The target is an HTH cro/C1-type domain-containing protein from Lachnospiraceae.

Target sequence: MFSGFLRKEREKRGISQERLCRGVCAVSALSRYENGERIPDRLLMNTLIERLGKSSDKLVTMISCQEYAYFEWKSKVKETLRKKNIALVQELILRKEARDASVNLVLQEQFYQYIQEIVNGKEGEISSLEEAIRLTNPDFTGRIAAEGLFSIQELDFCFYMHSVRWKRGQGRVPNCWKMF

Starting minibinder sequence: MSEKIEIEVEYNGVYVTLEIEKEKDGYTVKIYARNEDDGDDEDYIEVYEIPNEDELEDFIALVKLYVRNKYPLLD

Computed backbone of the complex, before any changes:
């Protein structure tokens, strides 16, 4: 079960519940998830597992129609952005009228801000990027520790920040999205 | 400066190499990624100009975390 796997992986790494859930859910919520008393939405589930350095792709869980719709929209946005169709990305963002309360709200907001920075962000400006990272990493100071607890979404944002600052050449979308 | 360092990160047939060259004013970091499978498009290359050692260490840590989290190794 997810609950036993999550707790075992966290304890194996000597990571406290507070550290694992920081910025994405309450400690009491994580405790309930680990005890099997409650199941997180899939976005939050993925985030917690990825912070522990494990692939969320191997998790076999049922998702709601609302969760499926969210991931379908997110996937479409990412694919459209990879193809550099900025106008369609902006349309997809506008059609997303409200946050889906069945999916972790802060992680949805972070992704939304990420896309906004890619399509509308100013060259060389990183303060709003740092604020977006802090939505789920409140202790983020701009430095990356080798043992840091980051999900793929959080790392995508960190990597984008470095591309804005130091990539030689044109374009705000890192080409390494193709490589990873 | 002519000193070059390579750092290689590998997972599941995907290799990411950081080629780091020390400059007067910082570091040039080239990222190479290739798939071990045949079939092959050219290696993918991005170049970063990083101003100092502290930022370089952060960038290396970031790349390692990204590869490991996106393509995690089995225990």
């Amino acid at each position: 079960m997810f609950s036993g796997f999550l707790r075992k992986e966290r304890e194996k790494r000597g990571i406290s519940q507070e550290r694992l859930c920081r910025g994405v859910c309450a400690v009491s919520a994580l405790s309930r998830y680990e005890n099997g008393e409650r199941i997180p939405d899939r976005l939050l589930m993925n985030t917690l597992i990825e912070r522990l350095g494990k692939s969320s792709d191997k998790l076999v869980t049922m998702i709601s129609c609302q969760e499926y719709a969210y991931f379908e929209w997110k996937s479409k946005v990412k694919e459209t952005l990879r193809k550099k169709n900025i106008a369609l990305v902006q349309e997809l963002i506008l059609r997303k009228e409200a946050r889906d309360a069945s999916v972790n709200l802060v992680l949805q907001e972070q992704f939304y801000q990420y896309i906004q920075e890619i399509v509308n962000g100013k060259e060389g400006e990183i303060s709003s990027l740092e604020e977006a990272i802090r939505l789920t990493n409140p202790d983020f100071t701009g430095r990356i520790a080798a043992e840091g607890l980051f999900s793929i979404q959080e790392l995508d944002f960190c990597f984008y920040m470095h591309s804005v600052r130091w990539k030689r050449g044109q374009g705000r979308v890192p080409n390494c999205w193709k490589m990873f | 400066m002519s000193e070059k360092i390579e750092i290689e990160v590998e997972y599941n047939g995907v290799y990411v190499t950081l080629e780091i060259e020390k400059e007067k004013d910082g570091y040039t970091v080239k990222i190479y990624a290739r798939n071990e499978d045949d079939g092959d498009d050219e290696d993918y290359i991005e170049v970063y100009e990083i101003p100092n050692e502290d930022e370089l260490e952060d960038f290396i840590a970031l790349v390692k975390l990204y590869v490991r989290n996106k393509y995690p190794l089995l225990d």

All structures and binding outcomes here are computed predictions, with no experimental measurements behind them.

The first trial pairs Tyr32Trp with Leu74Phe in the binder, and computed binding is essentially unchanged. Neither ring at position 32, on strand 3, engages the target. The larger loop residue Phe74 rests against target Lys58, which leucine only grazes, without evident benefit. The starting design remains the baseline.

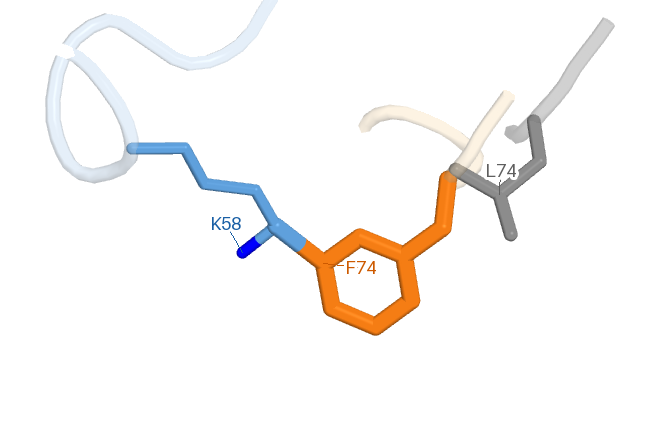
Leu74Phe beside target Lys58, with the old side chain gray, the new one orange and target residues blue. Only one of the repeated predictions is pictured each time, with dashes for its possible hydrogen bonds; some don't hold up in repeat predictions, and the text doesn't count them.

Leu62Arg and Tyr66Arg together bring a large predicted loss and are discarded. In the baseline helix, Leu62 nestles among target Ile144, Cys158, Phe159 and His162, while Tyr66 meets Leu155, Phe159 and Phe180 and hydrogen-bonds to Asp156. The variant cannot be placed reliably, plausibly because this largely hydrophobic surface accommodates charge poorly.

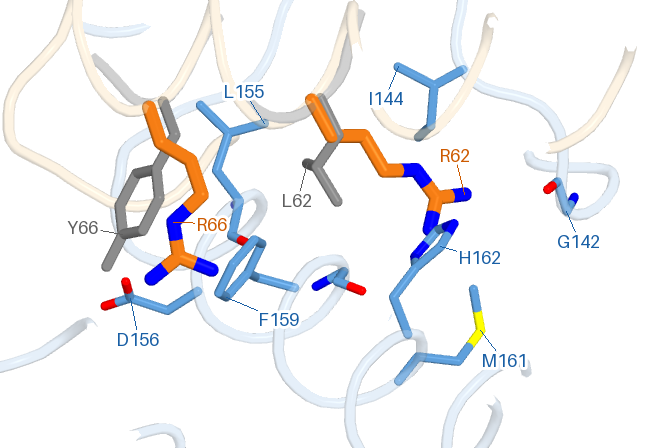
Leu62Arg and Tyr66Arg overlaid on the earlier pose, near target Ile144, Leu155, Asp156, Phe159 and His162.

With Asp25Asn and Tyr44Lys, predicted affinity is higher, and both enter the baseline. Loop position 25 makes no lasting contact either way, and Lys44, also in a loop, gives up the tyrosine's contact with target Met179. Binder Glu55 also loses its salt bridge to target Arg165. The contacts do not explain the gain.

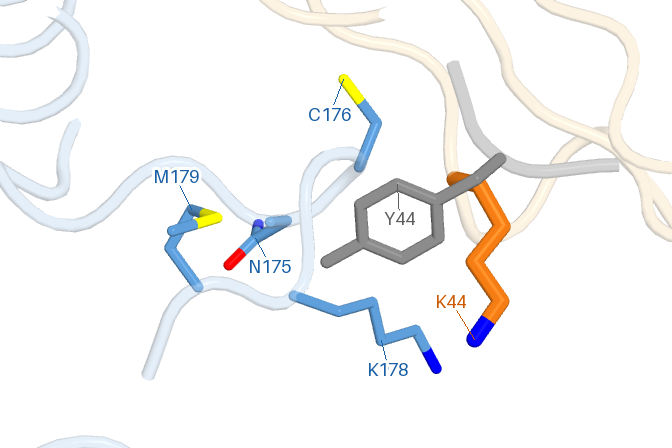
Tyr44Lys near target Asn175, Lys178 and Met179.

Glu55Phe is expected to hurt and is dropped. This helix position already touches target Trp166, and the ring adds His162. However, the binder moves, and its strand 4 loses a salt bridge to target Lys167 and backbone bonding to Arg168. The added bulk may cost more elsewhere than it earns locally.

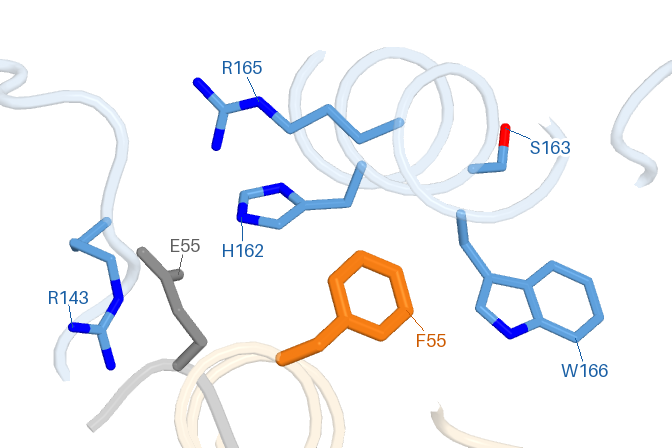
Glu55Phe among target His162, Arg165 and Trp166.

Computed binding goes down with Glu49Tyr and Leu62Val, so the baseline stands. On strand 4, Tyr49 keeps the backbone bond to target Trp166 but forfeits the salt bridge to Arg168. The shorter Val62 no longer reaches target Cys158. Poorer filling of that hydrophobic site is a plausible cause, though the mutations are not separated.

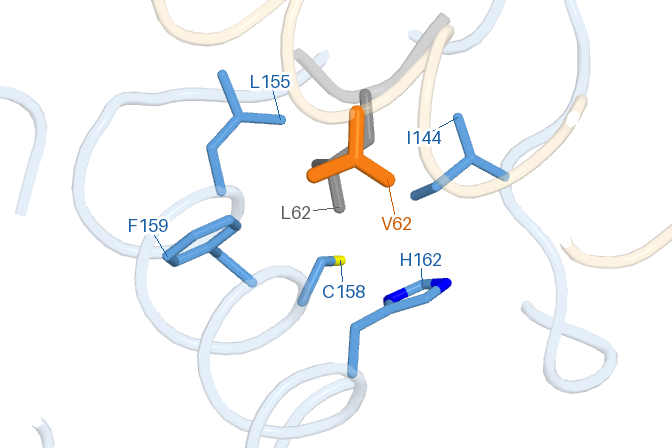
Leu62Val facing target Ile144, Cys158, Phe159 and His162.

Lys70Arg leaves predicted affinity about level and is not kept. From the helix, arginine lies more fully against target Ile152 than lysine does and forms a salt bridge with Asp156. Such a pairing may barely repay the cost of displacing water from both charges.

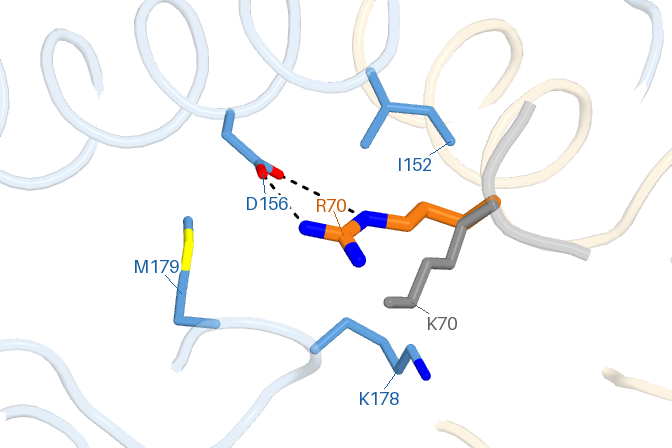
Lys70Arg near target Ile152 and Asp156.

The next trial combines Lys44Tyr with Glu49Asp, and computed binding holds steady. The restored tyrosine finds no stable partner. Asp49 has less contact with target Arg168 but preserves that salt bridge and the backbone bond to Trp166, suggesting that a shorter acid suffices. Neither is carried forward.

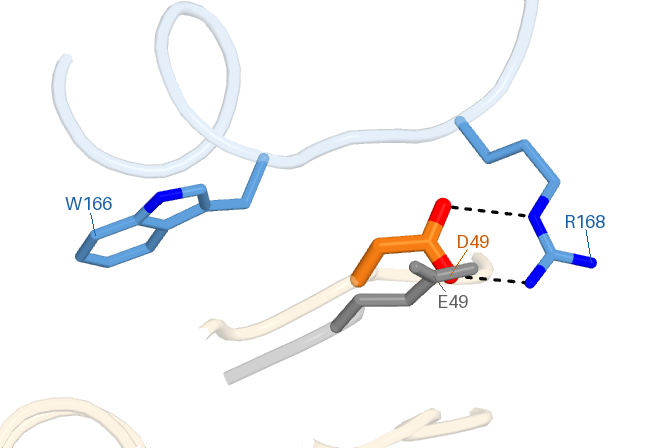
Glu49Asp beside target Trp166 and Arg168.

Tyr71Val with Asp75Tyr makes little predicted difference, and the baseline stays. Helix position 71 has no persistent contact in either model. Tyr75 removes the terminal aspartate's salt bridge to target Lys58, which therefore seems dispensable in this combination.

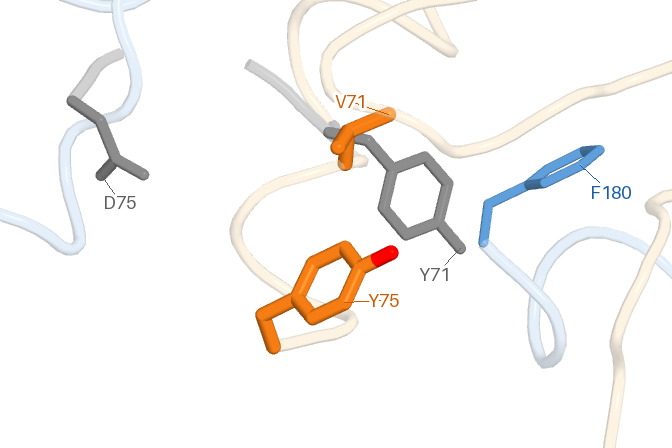
Asp75Tyr and Tyr71Val, with the old binder overlaid on the new pose and target Phe180 drawn.

Pro51Val plus Tyr66Leu gives a predicted loss and is set aside. In the loop after strand 4, valine loses the proline's contact with target Trp166. Leu66 touches target Leu155 and Phe180 but lacks a hydroxyl to bond with Asp156. The binder also repositions, losing backbone pairing with target Arg168. Either mutation could be responsible.

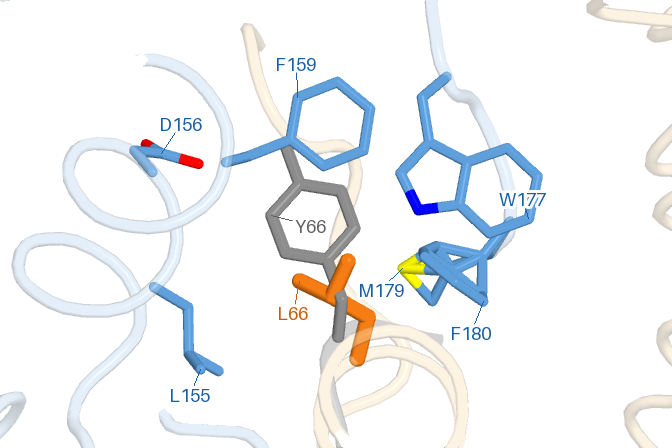
Tyr66Leu near target Leu155, Asp156, Phe159 and Phe180.

Predicted affinity is lower with Asp58Leu and Leu74Asn, and neither is retained. In the baseline helix, Asp58 forms a salt bridge with target Arg143 and a hydrogen bond to the Ile144 backbone, while Leu74 only brushes Lys58. The variant has no dependable placement. Leucine cannot supply those polar interactions, making position 58 the likelier cause.

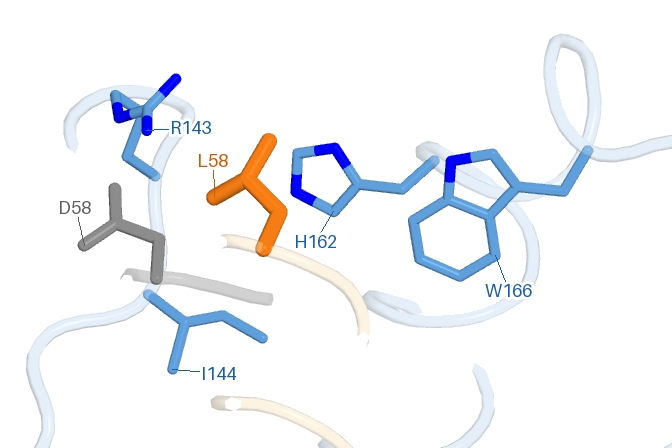
Asp58Leu beside target Arg143 and Ile144.

Tyr48Trp and Glu49Tyr yield a predicted gain and join the baseline. Trp48 loses the hydrogen bond to target Ser163 but spreads across Phe159, Trp166, Lys167 and Arg168. Strand 4 realigns: the backbone of position 49 switches from target Trp166 to Lys167, and that of Val47 from Arg168 to Gly169. The broader indole may suit this aromatic surface. Tyr49 has now accompanied both a predicted loss and a gain, so its own contribution is unclear.

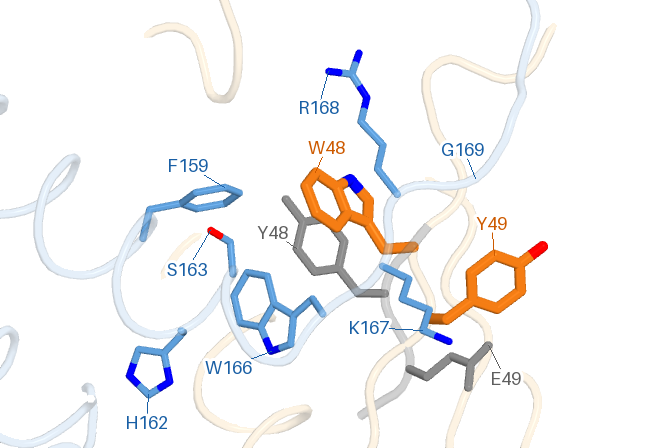
Tyr48Trp and Glu49Tyr near target Phe159, Trp166, Lys167 and Arg168.

With Pro51Ile and Tyr66Met, computed binding goes down, and the pair is rejected. Ile51 only skims target Arg165, where proline sits snugly. Met66 touches target Phe159 and Trp177 but loses the tyrosine's hydrogen bonds to Leu155 and Asp156. Proline's rigidity or tyrosine's hydroxyl-bearing ring may matter, but these positions again change together.

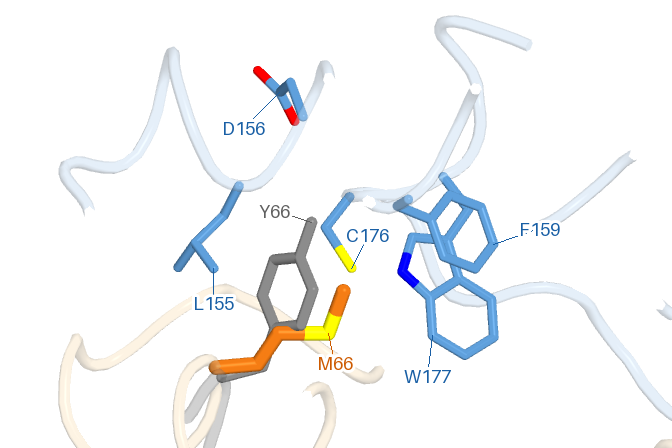
Tyr66Met among target Leu155, Asp156, Phe159 and Trp177.

Ile50Leu causes a large predicted loss and is not adopted. Isoleucine on strand 4 leans against target Trp166, and leucine does not. The binder moves, with Trp48 leaving target Trp166 and Arg168 and Val47 losing its backbone bond to Gly169. The two side chains are isomers, so shape probably matters: isoleucine's branch near the backbone favors a strand and may brace this one.

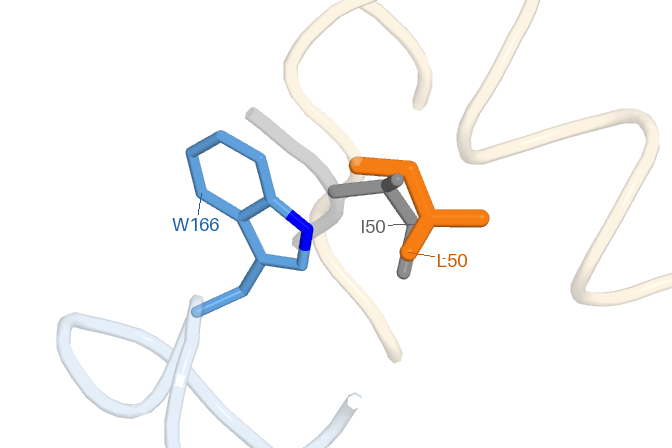
Ile50Leu next to target Trp166.

Predicted affinity is lower for Glu55Asp, leaving the baseline in place. Aspartate keeps the salt bridge to target Arg165 and touches Trp166, but loses glutamate's hydrogen bonds to His162 and Trp166. Since phenylalanine also fares worse here, this site seems to favor both the reach and the polarity of glutamate.

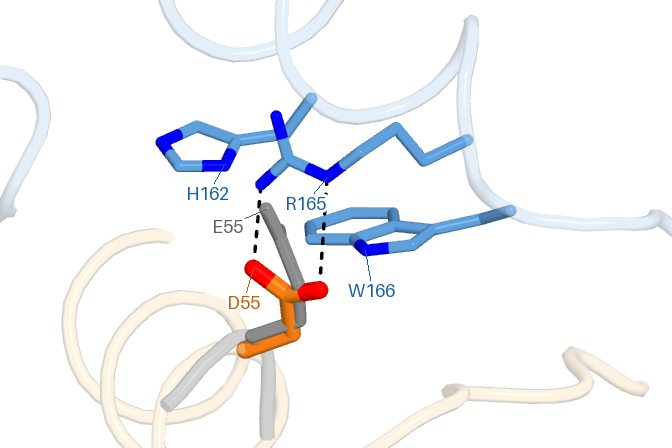
Glu55Asp among target His162, Arg165 and Trp166.

Asn35Val has no appreciable effect on computed binding and is left out. Valine generally suits a strand, but neither residue at this strand 3 position holds a contact with the target.

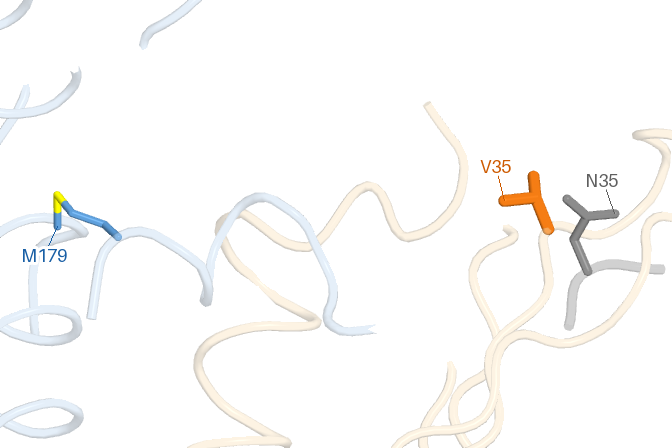
Asn35Val with target Met179 drawn.

Ala33Ser together with Lys64Gln is expected to hurt, and the baseline is unchanged. Position 33, on strand 3, stays clear of the target, while helix position 64 only grazes target Ala146 in both forms. The binder resettles, losing contacts from Trp48 to target Lys167 and from Pro51 to Arg165. The mutated residues' own contacts offer no explanation.

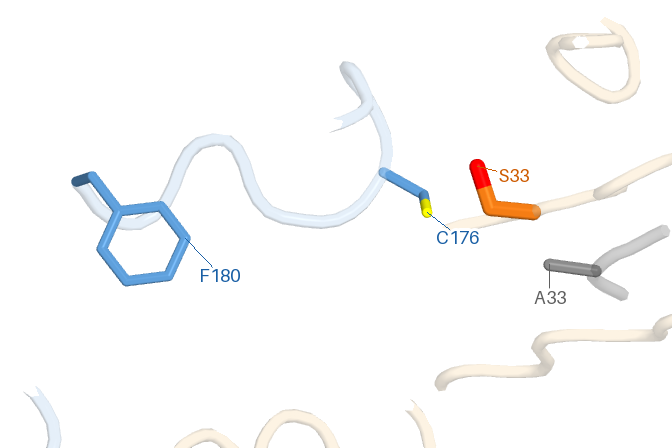
Ala33Ser with target Cys176 and Phe180 drawn.

Computed binding goes up with Pro72Ser, which is kept. In the baseline, this loop proline has no stable partner. Serine hydrogen-bonds to target Lys54 and pairs backbone to backbone with Ser55. Unlike proline, it offers a backbone NH and more flexibility, which probably help the tail fit this target loop. The binder shifts as well: Trp48 trades target Lys167 and Arg168 for Ser163, and Phe59 meets target Phe159.

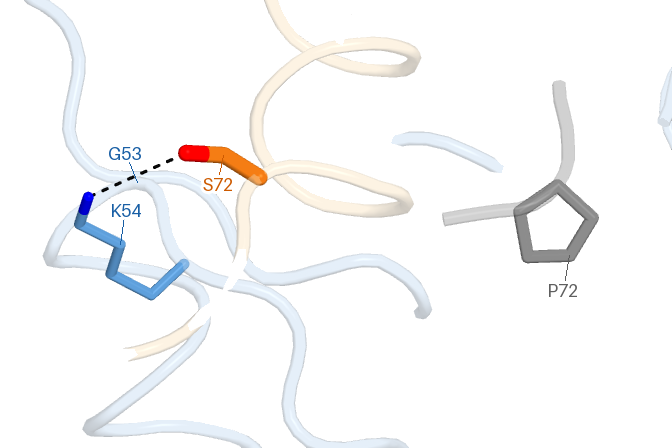
Pro72Ser near target Gly53 and Lys54, with the old binder overlaid on the new pose.

This is the best design overall, carrying Asp25Asn, Tyr44Lys, Tyr48Trp, Glu49Tyr and Pro72Ser. Its predicted binding is far stronger than the starting design's, and its interface is modelled with confidence.

Final sequence: MSEKIEIEVEYNGVYVTLEIEKEKNGYTVKIYARNEDDGDDEDKIEVWYIPNEDELEDFIALVKLYVRNKYSLLD

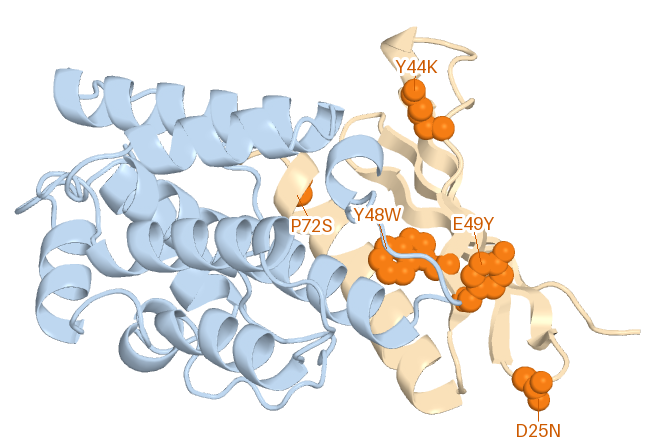
The final complex, with the target pale blue, the binder pale orange and side chains that differ from the start as orange spheres.

The predictions favor a binder that covers target Ile144, Leu155, Phe159, Trp166 and Phe180 with well-fitted hydrophobic side chains. On binder strand 4, that means a broad aromatic at 48, best as Trp48 alongside Tyr49, and isoleucine at 50, followed by Pro51. On the helix, it means Phe59, Leu62 and Tyr66, with the acidic Asp58 and Glu55 facing target Arg143 and Arg165. In the tail, they favor serine over proline at 72, allowing hydrogen bonds to target Lys54 and Ser55.

The models argue against leucine at 50 and against shortening Glu55 or making it aromatic. Less certainly, because these mutations come in pairs, they disfavor arginine at 62 and 66, valine at 62, leucine at 58, and replacing Pro51 and Tyr66 with aliphatic residues. An extra contact alone, as at 70 or 74, is no assurance of a predicted gain.